# Nanobody edits against an FtsZ C-terminal domain-containing protein

The target is the cell division protein FtsZ C-terminal domain-containing protein from Arcobacteraceae.

Target sequence: MSLDTAKNDLQDLQTILSKIGRVAGYVKVFNVEDNITSDIQKEFSNEVKSAKGIYLEFEILPTSSIVAVNDVMCFINNNIDENCEVIFTTQTNEDLPQNSIKCKILFTGLV

Starting nanobody binder, numbered sequentially along the chain: QLQLVESGGGLVQAGGSLRLSCTASGRTLTMGWFRQGPGKEREFVASISRSGGSIYYADSVKGRFTISRDNAKNTLYLQMNSLKSEDTAVYYCAKIASYSGLYPPTSPNFVNVWGKGTRVTVSS

Predicted structure:
């Protein structure tokens, strides 16, 4: 299982990173009560609709709720093209400020 | 448009078996099954990565259900054995965001495309 799982993760990531086109994204730290979805819409509304691949990584405190992660993923999945391929991860980061979430987004295959 | 079409639902006696199929009109990475019982919300059943290396099951179906796929046919399968009355539901094929890390993609919020559903009724 572990070797096959590692290969699968690499193949999925390669699929997203190999999309031909421009890339865009950011790394940003939010308070968990911020409207993260609105920030992504402000910065990337065209990219969300046109990307062929999206990589998202969320870093949270070990004690944190995943509600903010669910909200962002609901927004992404409701606004992307049906052929857009999405990978997301959630990892812990003990060094984050209290009540914060770090969001890393990469859009690939942009026109 | 990516389309997902399920088949194989029906009426079955408790303890029996059914095999569900889902044909996708195009290439997908992670696929899975959700179900919605009477008066309940849609719940995760199982998911599988394109290579078959990452497979997750809901606790309620572990050991009884097996998810698989045939990428040459763009087809996802769910083999359901030892069926119970609580397995009665509409079963939905889903294209799910591919997950890596600590949490399997069990929330419906991670679904981009839903199939039309196929009904499974388990009688006692």
């Amino acid at each position: 299982m572990s070797l096959d799982t590692a290969k699968n993760d690499l193949q999925d990531l390669q699929t997203i990173l190999s999309k031909i086109g421009r890339v865009a994204g950011y790394v940003k730290v939010f308070n968990v009560e911020d409207n993260i979805t609105s920030d992504i819409q402000k910065e990337f509304s065209n990219e969300v609709k046109s990307a062929k691949g999206i990589y998202l990584e969320f870093e949270i405190l070990p004690t944190s709720s995943i509600v903010a992660v669910n909200d962002v993923m609901c927004f992404i999945n409701n606004n992307i093209d049906e052929n857009c391929e999405v990978i997301f991860t959630t990892q812990t980061n003990e060094d984050l400020p209290q009540n914060s979430i770090k969001c890393k987004i990469l859009f690939t295959g942009l026109v | 448009q990516l389309q997902l079409v399920e088949s194989g639902g029906g009426l079955v006696q408790a303890g029996g078996s059914l095999r569900l199929s889902c044909t996708a009109s195009g290439r997908t990475l992670t696929m899975g099954w959700f179900r919605q019982g009477p008066g309940k919300e849609r719940e995760f059943v199982a998911s599988i990565s394109r290579s078959g290396g990452s497979i997750y099951y809901a606790d309620s179906v572990k050991g009884r259900f097996t998810i698989s796929r045939d990428n040459a046919k763009n087809t996802l399968y769910l083999q359901m054995n030892s069926l119970k009355s609580e397995d009665t539901a509409v079963y939905y094929c889903a294209k799910i965001a591919s997950y890596s890390g600590l949490y399997p993609p069990t929330s419906p919020n991670f679904v981009n495309v839903w199939g039309k559903g196929t009904r499974v009724t388990v009688s006692s």

All structures and effects here are computed, and none is confirmed by experiment.

## Design 1: A97V

The A97V form of the binder is predicted to grip the target about as tightly as the starting design. Binder A97 rests against target strand residues V86 and F88. Valine keeps both contacts and reaches target M73, while binder Y99 gains a hydrogen bond to target T90. The extra nonpolar bulk fits without evident benefit, so the starting design remains the running best.

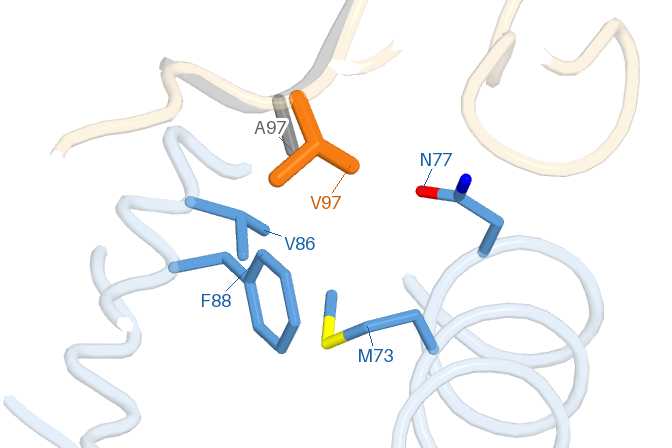
Binder edit A97V with target M73, N77, V86 and F88, showing the old side chain in gray, the new one in orange and target residues in blue. Each close-up shows one of several predicted models, with close polar atoms joined by dashes; the text follows the consensus of the predictions, so the two can differ.

## Design 2: Y103F

Computed for Y103F: essentially unaltered binding to the target. With or without its hydroxyl, the binder's ring lies against target I66, which suggests that the hydroxyl is dispensable. The bond from binder Y99 to target T90 appears here too. The edit is not kept.

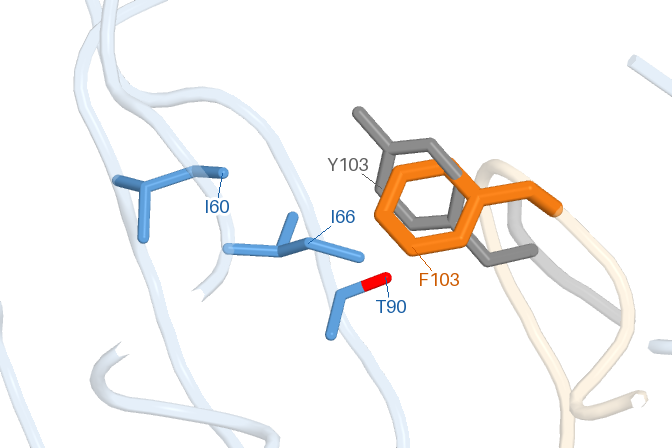
Binder edit Y103F with target I60, I66 and T90.

## Design 3: S54T

Relative to the running best, S54T seems to leave predicted complex formation unaffected. Binder S54 has no consistent partner, whereas threonine hydrogen-bonds to target loop residue N8. A bond to a loop may gain little over the bonds to water that it replaces. The edit is set aside.

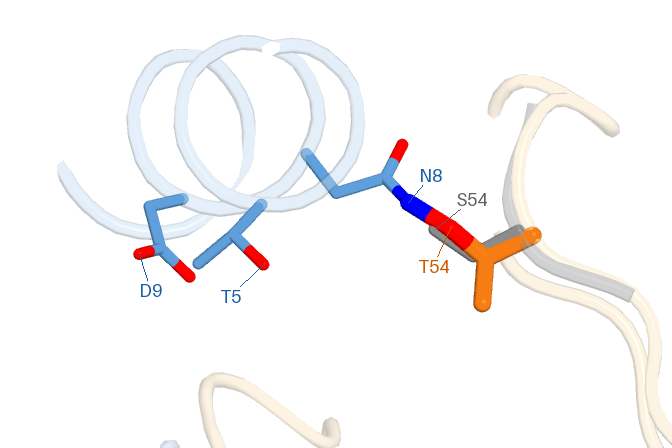
Binder edit S54T with target T5, N8 and D9.

## Design 4: L29K

The predicted binding outlook for L29K is strongly negative. Binder L29 nestles against target D12, T15 and E85. Lysine might look like a match for those acidic residues, but the variant cannot be placed reliably on the target, so there are no new contacts to interpret. Leucine's branched, nonpolar shape may matter more than charge pairing, and it stays.

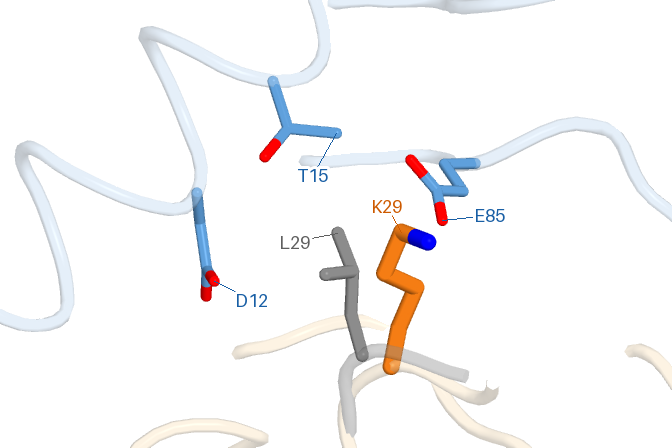
Binder edit L29K, overlaid on the earlier design's pose, with target D12, T15 and E85.

## Design 5: Y99I and V111Q

The form with Y99I and V111Q is expected to grip the target less tightly. Beforehand, binder Y99 lies against target F88, and binder V111 only grazes target N77. Afterwards the binding arrangement is uncertain. Loss of the aromatic ring is a plausible cause, but the two edits cannot be separated, and neither is kept.

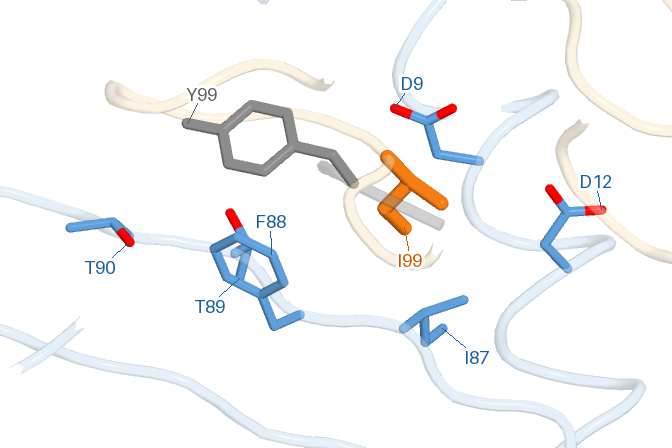
Binder edit Y99I with target D9, D12, I87, F88, T89 and T90.

## Design 6: F110W

Computed for F110W: about the same binding to the target. Like phenylalanine, tryptophan touches target M73 and F88, spanning a helix and a strand. Binder Y99 gains its bond to target T90, while binder A97 loses touch with target F88. The site appears to accept a larger ring without rewarding it, and the running best is unchanged.

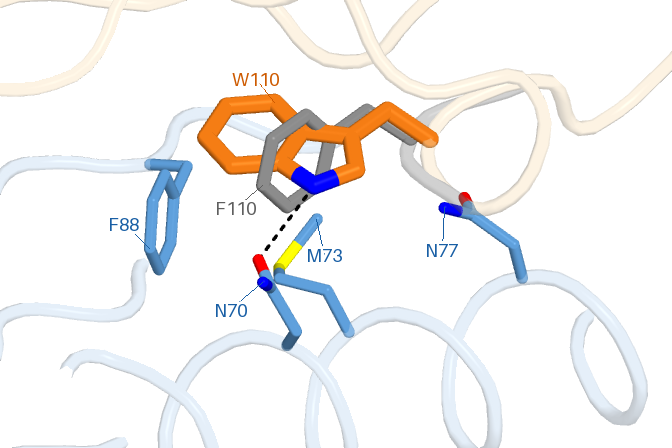
Binder edit F110W with target N70, M73, N77 and F88.

## Design 7: Y99F

Relative to the running best, Y99F seems to make little difference to modelled complex formation. Phenylalanine preserves the contact with target F88, and binder L102 gains a backbone hydrogen bond with target T90. In this background the ring alone appears sufficient at binder position 99. The edit is not carried forward.

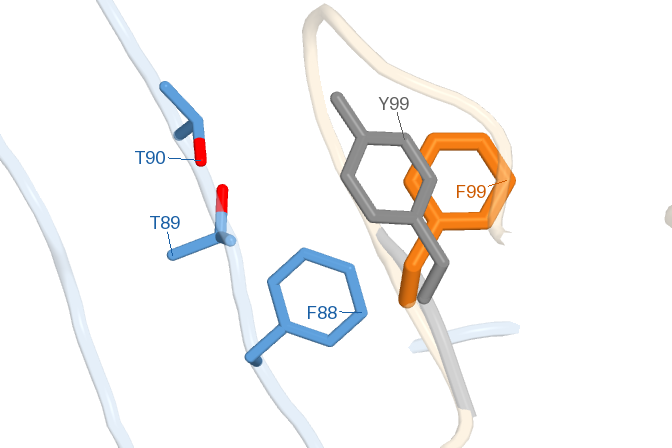
Binder edit Y99F with target F88, T89 and T90.

## Design 8: A97S

The predicted binding outlook for A97S is strongly positive. Serine retains alanine's contacts with target V86 and F88, and its hydroxyl hydrogen-bonds to target helix residue N77. Elsewhere, binder L2 settles against target E82, binder N112 against target N77, and binder Y99 bonds to target T90.

That last bond also appears in neutral designs, so it is unlikely to explain the gain alone. More probably, serine is small enough to fit beside the strand while offering target N77 a polar partner, which neither alanine nor valine can do. The A97S design becomes the running best.

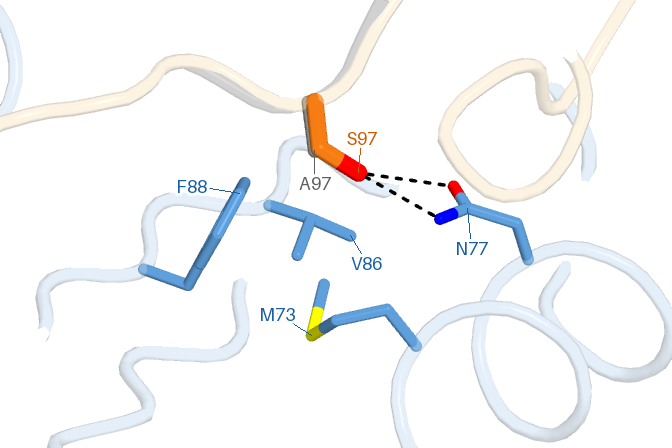
Binder edit A97S with target M73, N77, V86 and F88.

## Design 9: Y103I

The Y103I form of the binder is predicted to grip the target less tightly than the new running best. Isoleucine still meets target I66, and binder S100 gains contact with target D9, but the bond from binder Y99 to target T90 disappears. Since phenylalanine is tolerated at position 103, a flat ring may cover target I66 or support the binder's loop better than a branched chain. Tyrosine stays.

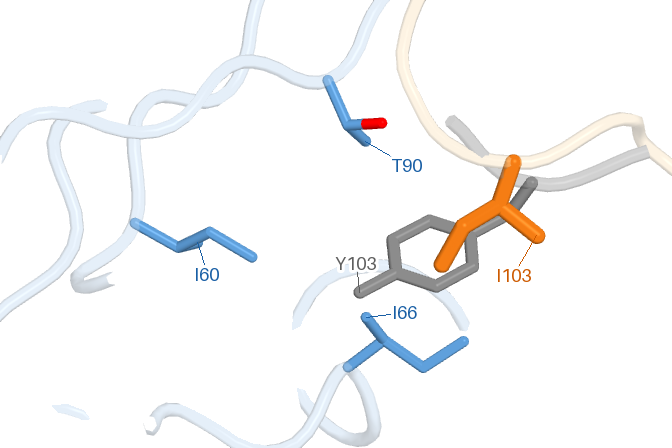
Binder edit Y103I with target I60, I66 and T90.

## Design 10: S100Y and N109Q

Computed for S100Y with N109Q: roughly unaltered binding. Binder position 100 keeps its backbone hydrogen bonds to target F88 and T89. The new tyrosine also lies against target D9, L13 and I87 and bonds to the backbone of D9 and L13. Binder Q109 still touches target C74 but lacks the backbone bond that N109 makes to target N77.

Binder R27 also gains a salt bridge with target E85, and the backbone of binder G53 bonds to target T5. Gains and losses may cancel, or the added contacts may be worth little. Neither edit is kept.

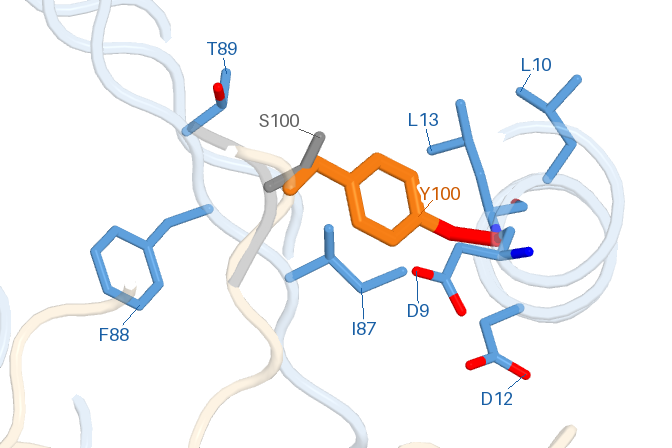
Binder edit S100Y with target D9, L10, D12, L13, I87, F88 and T89.

## Design 11: K95E

Relative to the running best, K95E is predicted to strongly disfavor complex formation. Binder K95 donates hydrogen bonds to the backbone of target E82 and C84, and with glutamate no dependable binding arrangement emerges. Glutamate cannot donate those bonds and would bring negative charge to an acidic stretch that includes target D81, E82 and E85. Either effect could explain the loss, and lysine stays.

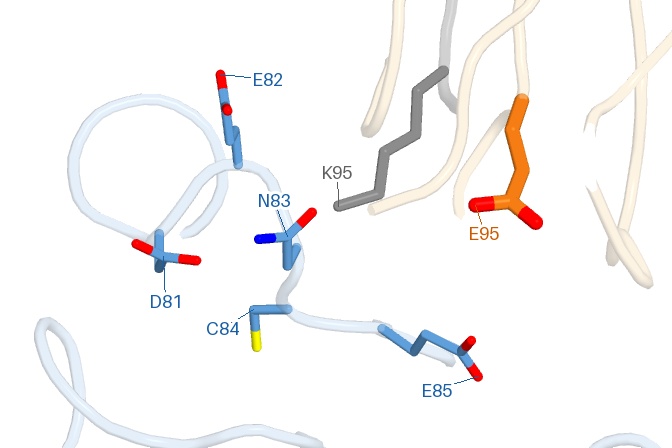
Binder edit K95E with target D81, E82, N83, C84 and E85.

## Design 12: Y99Q and F110W

The computed binding outlook for Y99Q with F110W is strongly negative. Binder Q99 remains against target F88 but loses tyrosine's bond to target T90. Binder W110 keeps contact with target M73 and F88 and adds a hydrogen bond to target N70. Binder R27 pairs with target E85, while binder L102 touches target I60 and makes a backbone bond with target T90.

These additions do not rescue the design, and both edits are dropped. F110W alone is neutral in the starting background, so suspicion falls on the missing ring at binder position 99, although the combination could be responsible.

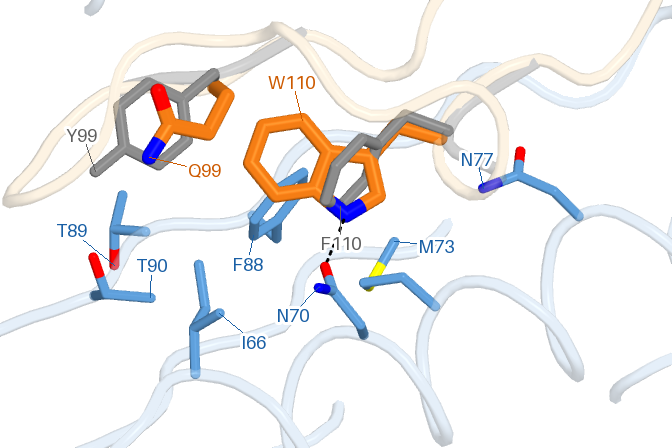
Binder edits Y99Q and F110W with target I66, N70, M73, N77, F88, T89 and T90.

## Design 13: G53S and F110Y

The form with G53S and F110Y is predicted to grip the target more tightly. Binder Y110 preserves the ring contacts with target M73 and F88, and now both touches and hydrogen-bonds to target helix residue N70. Binder position 53 stays peripheral, brushing target T5 as glycine and target D9 as serine. The salt bridge from binder R27 to target E85 also forms.

Tyrosine offers the more obvious explanation, with a ring for the nonpolar patch and a hydroxyl for its polar rim, but neither edit is tested alone. Both join A97S in the running best.

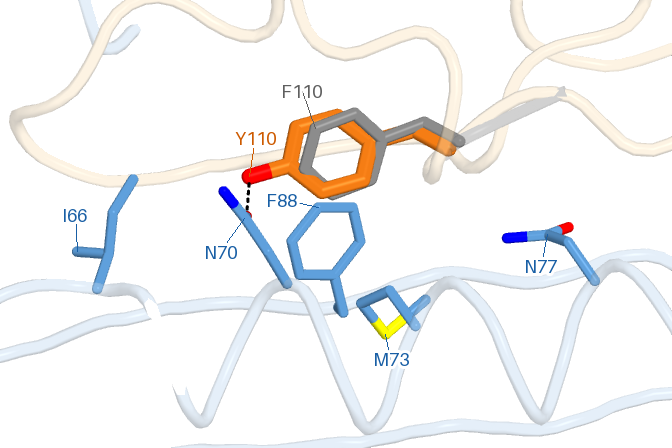
Binder edit F110Y with target I66, N70, M73, N77 and F88.

## Design 14: L29H

Computed for L29H: much weaker binding to the target. In the running best, binder L29 sits against target D12 and E85. Histidine hydrogen-bonds to both and touches target T15 and E85, but binder R27 loses its salt bridge to E85. Together with L29K, this suggests that polar groups are a poor substitute for leucine's nonpolar fit, even among polar neighbors. The edit is dropped.

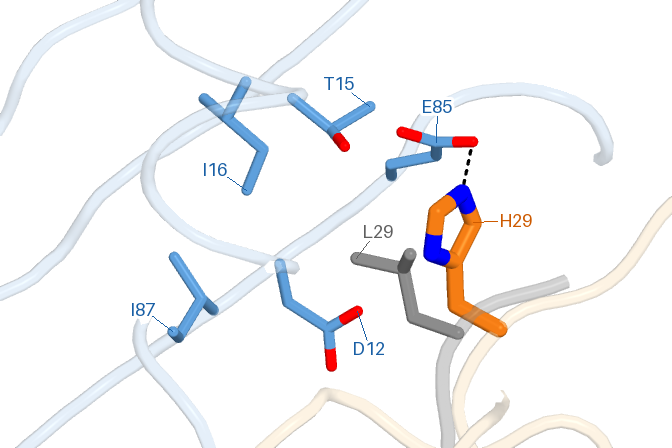
Binder edit L29H with target D12, T15, I16, E85 and I87.

## Design 15: S97R

Relative to the running best, S97R seems to strongly disfavor the modelled complex. Arginine keeps serine's contacts with target N77, V86 and F88, and extends to target I80 and the backbone of N77. Binder S100 gains a bond to target T89.

However, binder K95 loses its bond to target C84, binder L2 no longer rests against target E82, and binder Y110 no longer rests against target N70. The long, charged side chain probably crowds a site suited to small residues and disturbs the surrounding fit. Serine stays.

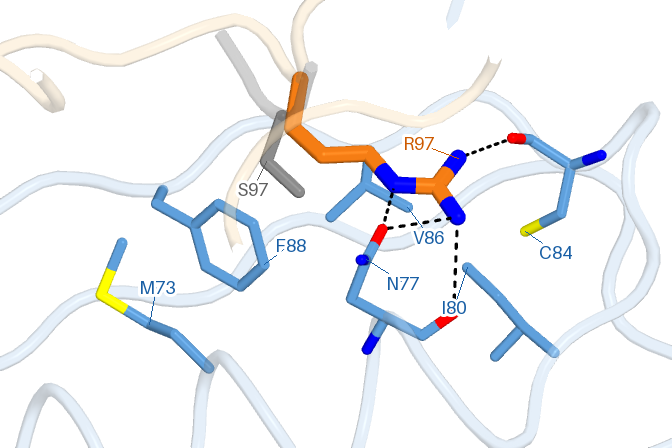
Binder edit S97R with target M73, N77, I80, C84, V86 and F88.

## Design 16: T28I

The predicted binding outlook for T28I is neutral. Neither threonine nor isoleucine holds a lasting contact with the target, which probably explains the indifference. Binder S53 now touches and hydrogen-bonds to target N8, but as in the S54T design, reaching that residue brings no clear benefit. The edit is not kept.

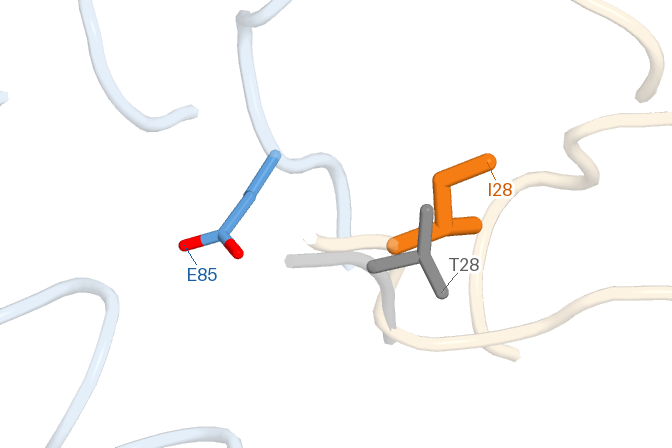
Binder edit T28I with target E85.

## Design 17: L29H and N112T

The form with L29H and N112T is expected to grip the target far less tightly. Binder H29 keeps leucine's contacts with target D12 and E85, adds target T15 and hydrogen-bonds to D12. Binder T112 still touches target N77 but loses asparagine's bond to that residue's backbone and its contact with target I80.

Target E85 now forms a salt bridge with binder K95 instead of binder R27, and binder L102 meets target I60 and T90. L29H alone produces a large predicted loss, so the separate effect of N112T is unknown. Neither edit is kept.

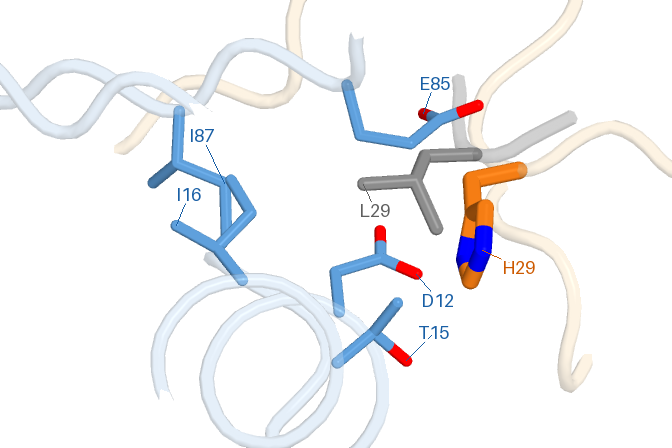
Binder edit L29H with target D12, T15, I16, E85 and I87.

## The final design: G53S, A97S and F110Y

The best overall is design 13, which carries G53S, A97S and F110Y and is predicted to bind far better than the starting design.

Final sequence: QLQLVESGGGLVQAGGSLRLSCTASGRTLTMGWFRQGPGKEREFVASISRSGSSIYYADSVKGRFTISRDNAKNTLYLQMNSLKSEDTAVYYCAKISSYSGLYPPTSPNYVNVWGKGTRVTVSS

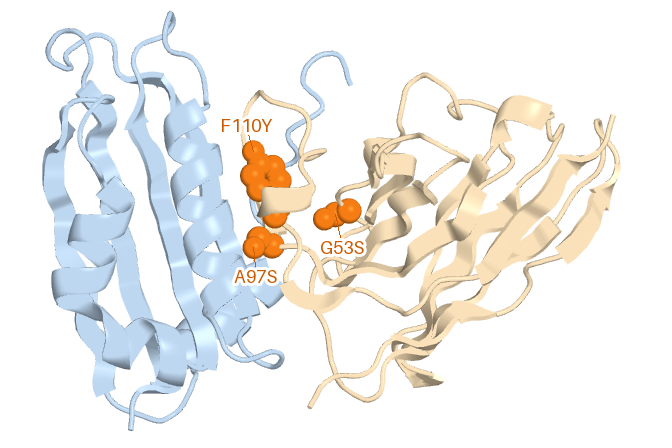
The whole final complex, with the target in pale blue, the binder in pale orange and the side chains from G53S, A97S and F110Y as orange spheres.

## What the predictions favor

The predictions favor a binder whose S98 and S100 pair backbone to backbone with the target strand from V86 to T90, with aromatic side chains around that pairing. Binder position 99 appears to need a ring against target F88, and position 103 a ring against target I66. Tyrosine or phenylalanine serves at either. Binder position 110 accepts several aromatics over target M73 and F88, and the best design uses tyrosine, which also reaches target N70.

The clearest predicted gain comes from serine at binder position 97, a small side chain that hydrogen-bonds to target N77. The predictions also favor keeping binder K95 as a donor to the backbone of target E82 and C84, and binder L29 against target D12 and E85. Binder R27 and N112 add polar contacts to target E85 and N77 respectively, though their individual worth is untested.

The edits to avoid are lysine or histidine at binder position 29, charge reversal at 95, a long charged residue at 97, and loss of the ring at 103 or, probably, at 99. Added contacts with the target loop around N8 and D9 show no clear benefit of their own. New hydrogen bonds look most useful when they reach the target helix at N70 or N77 while leaving the existing fit intact.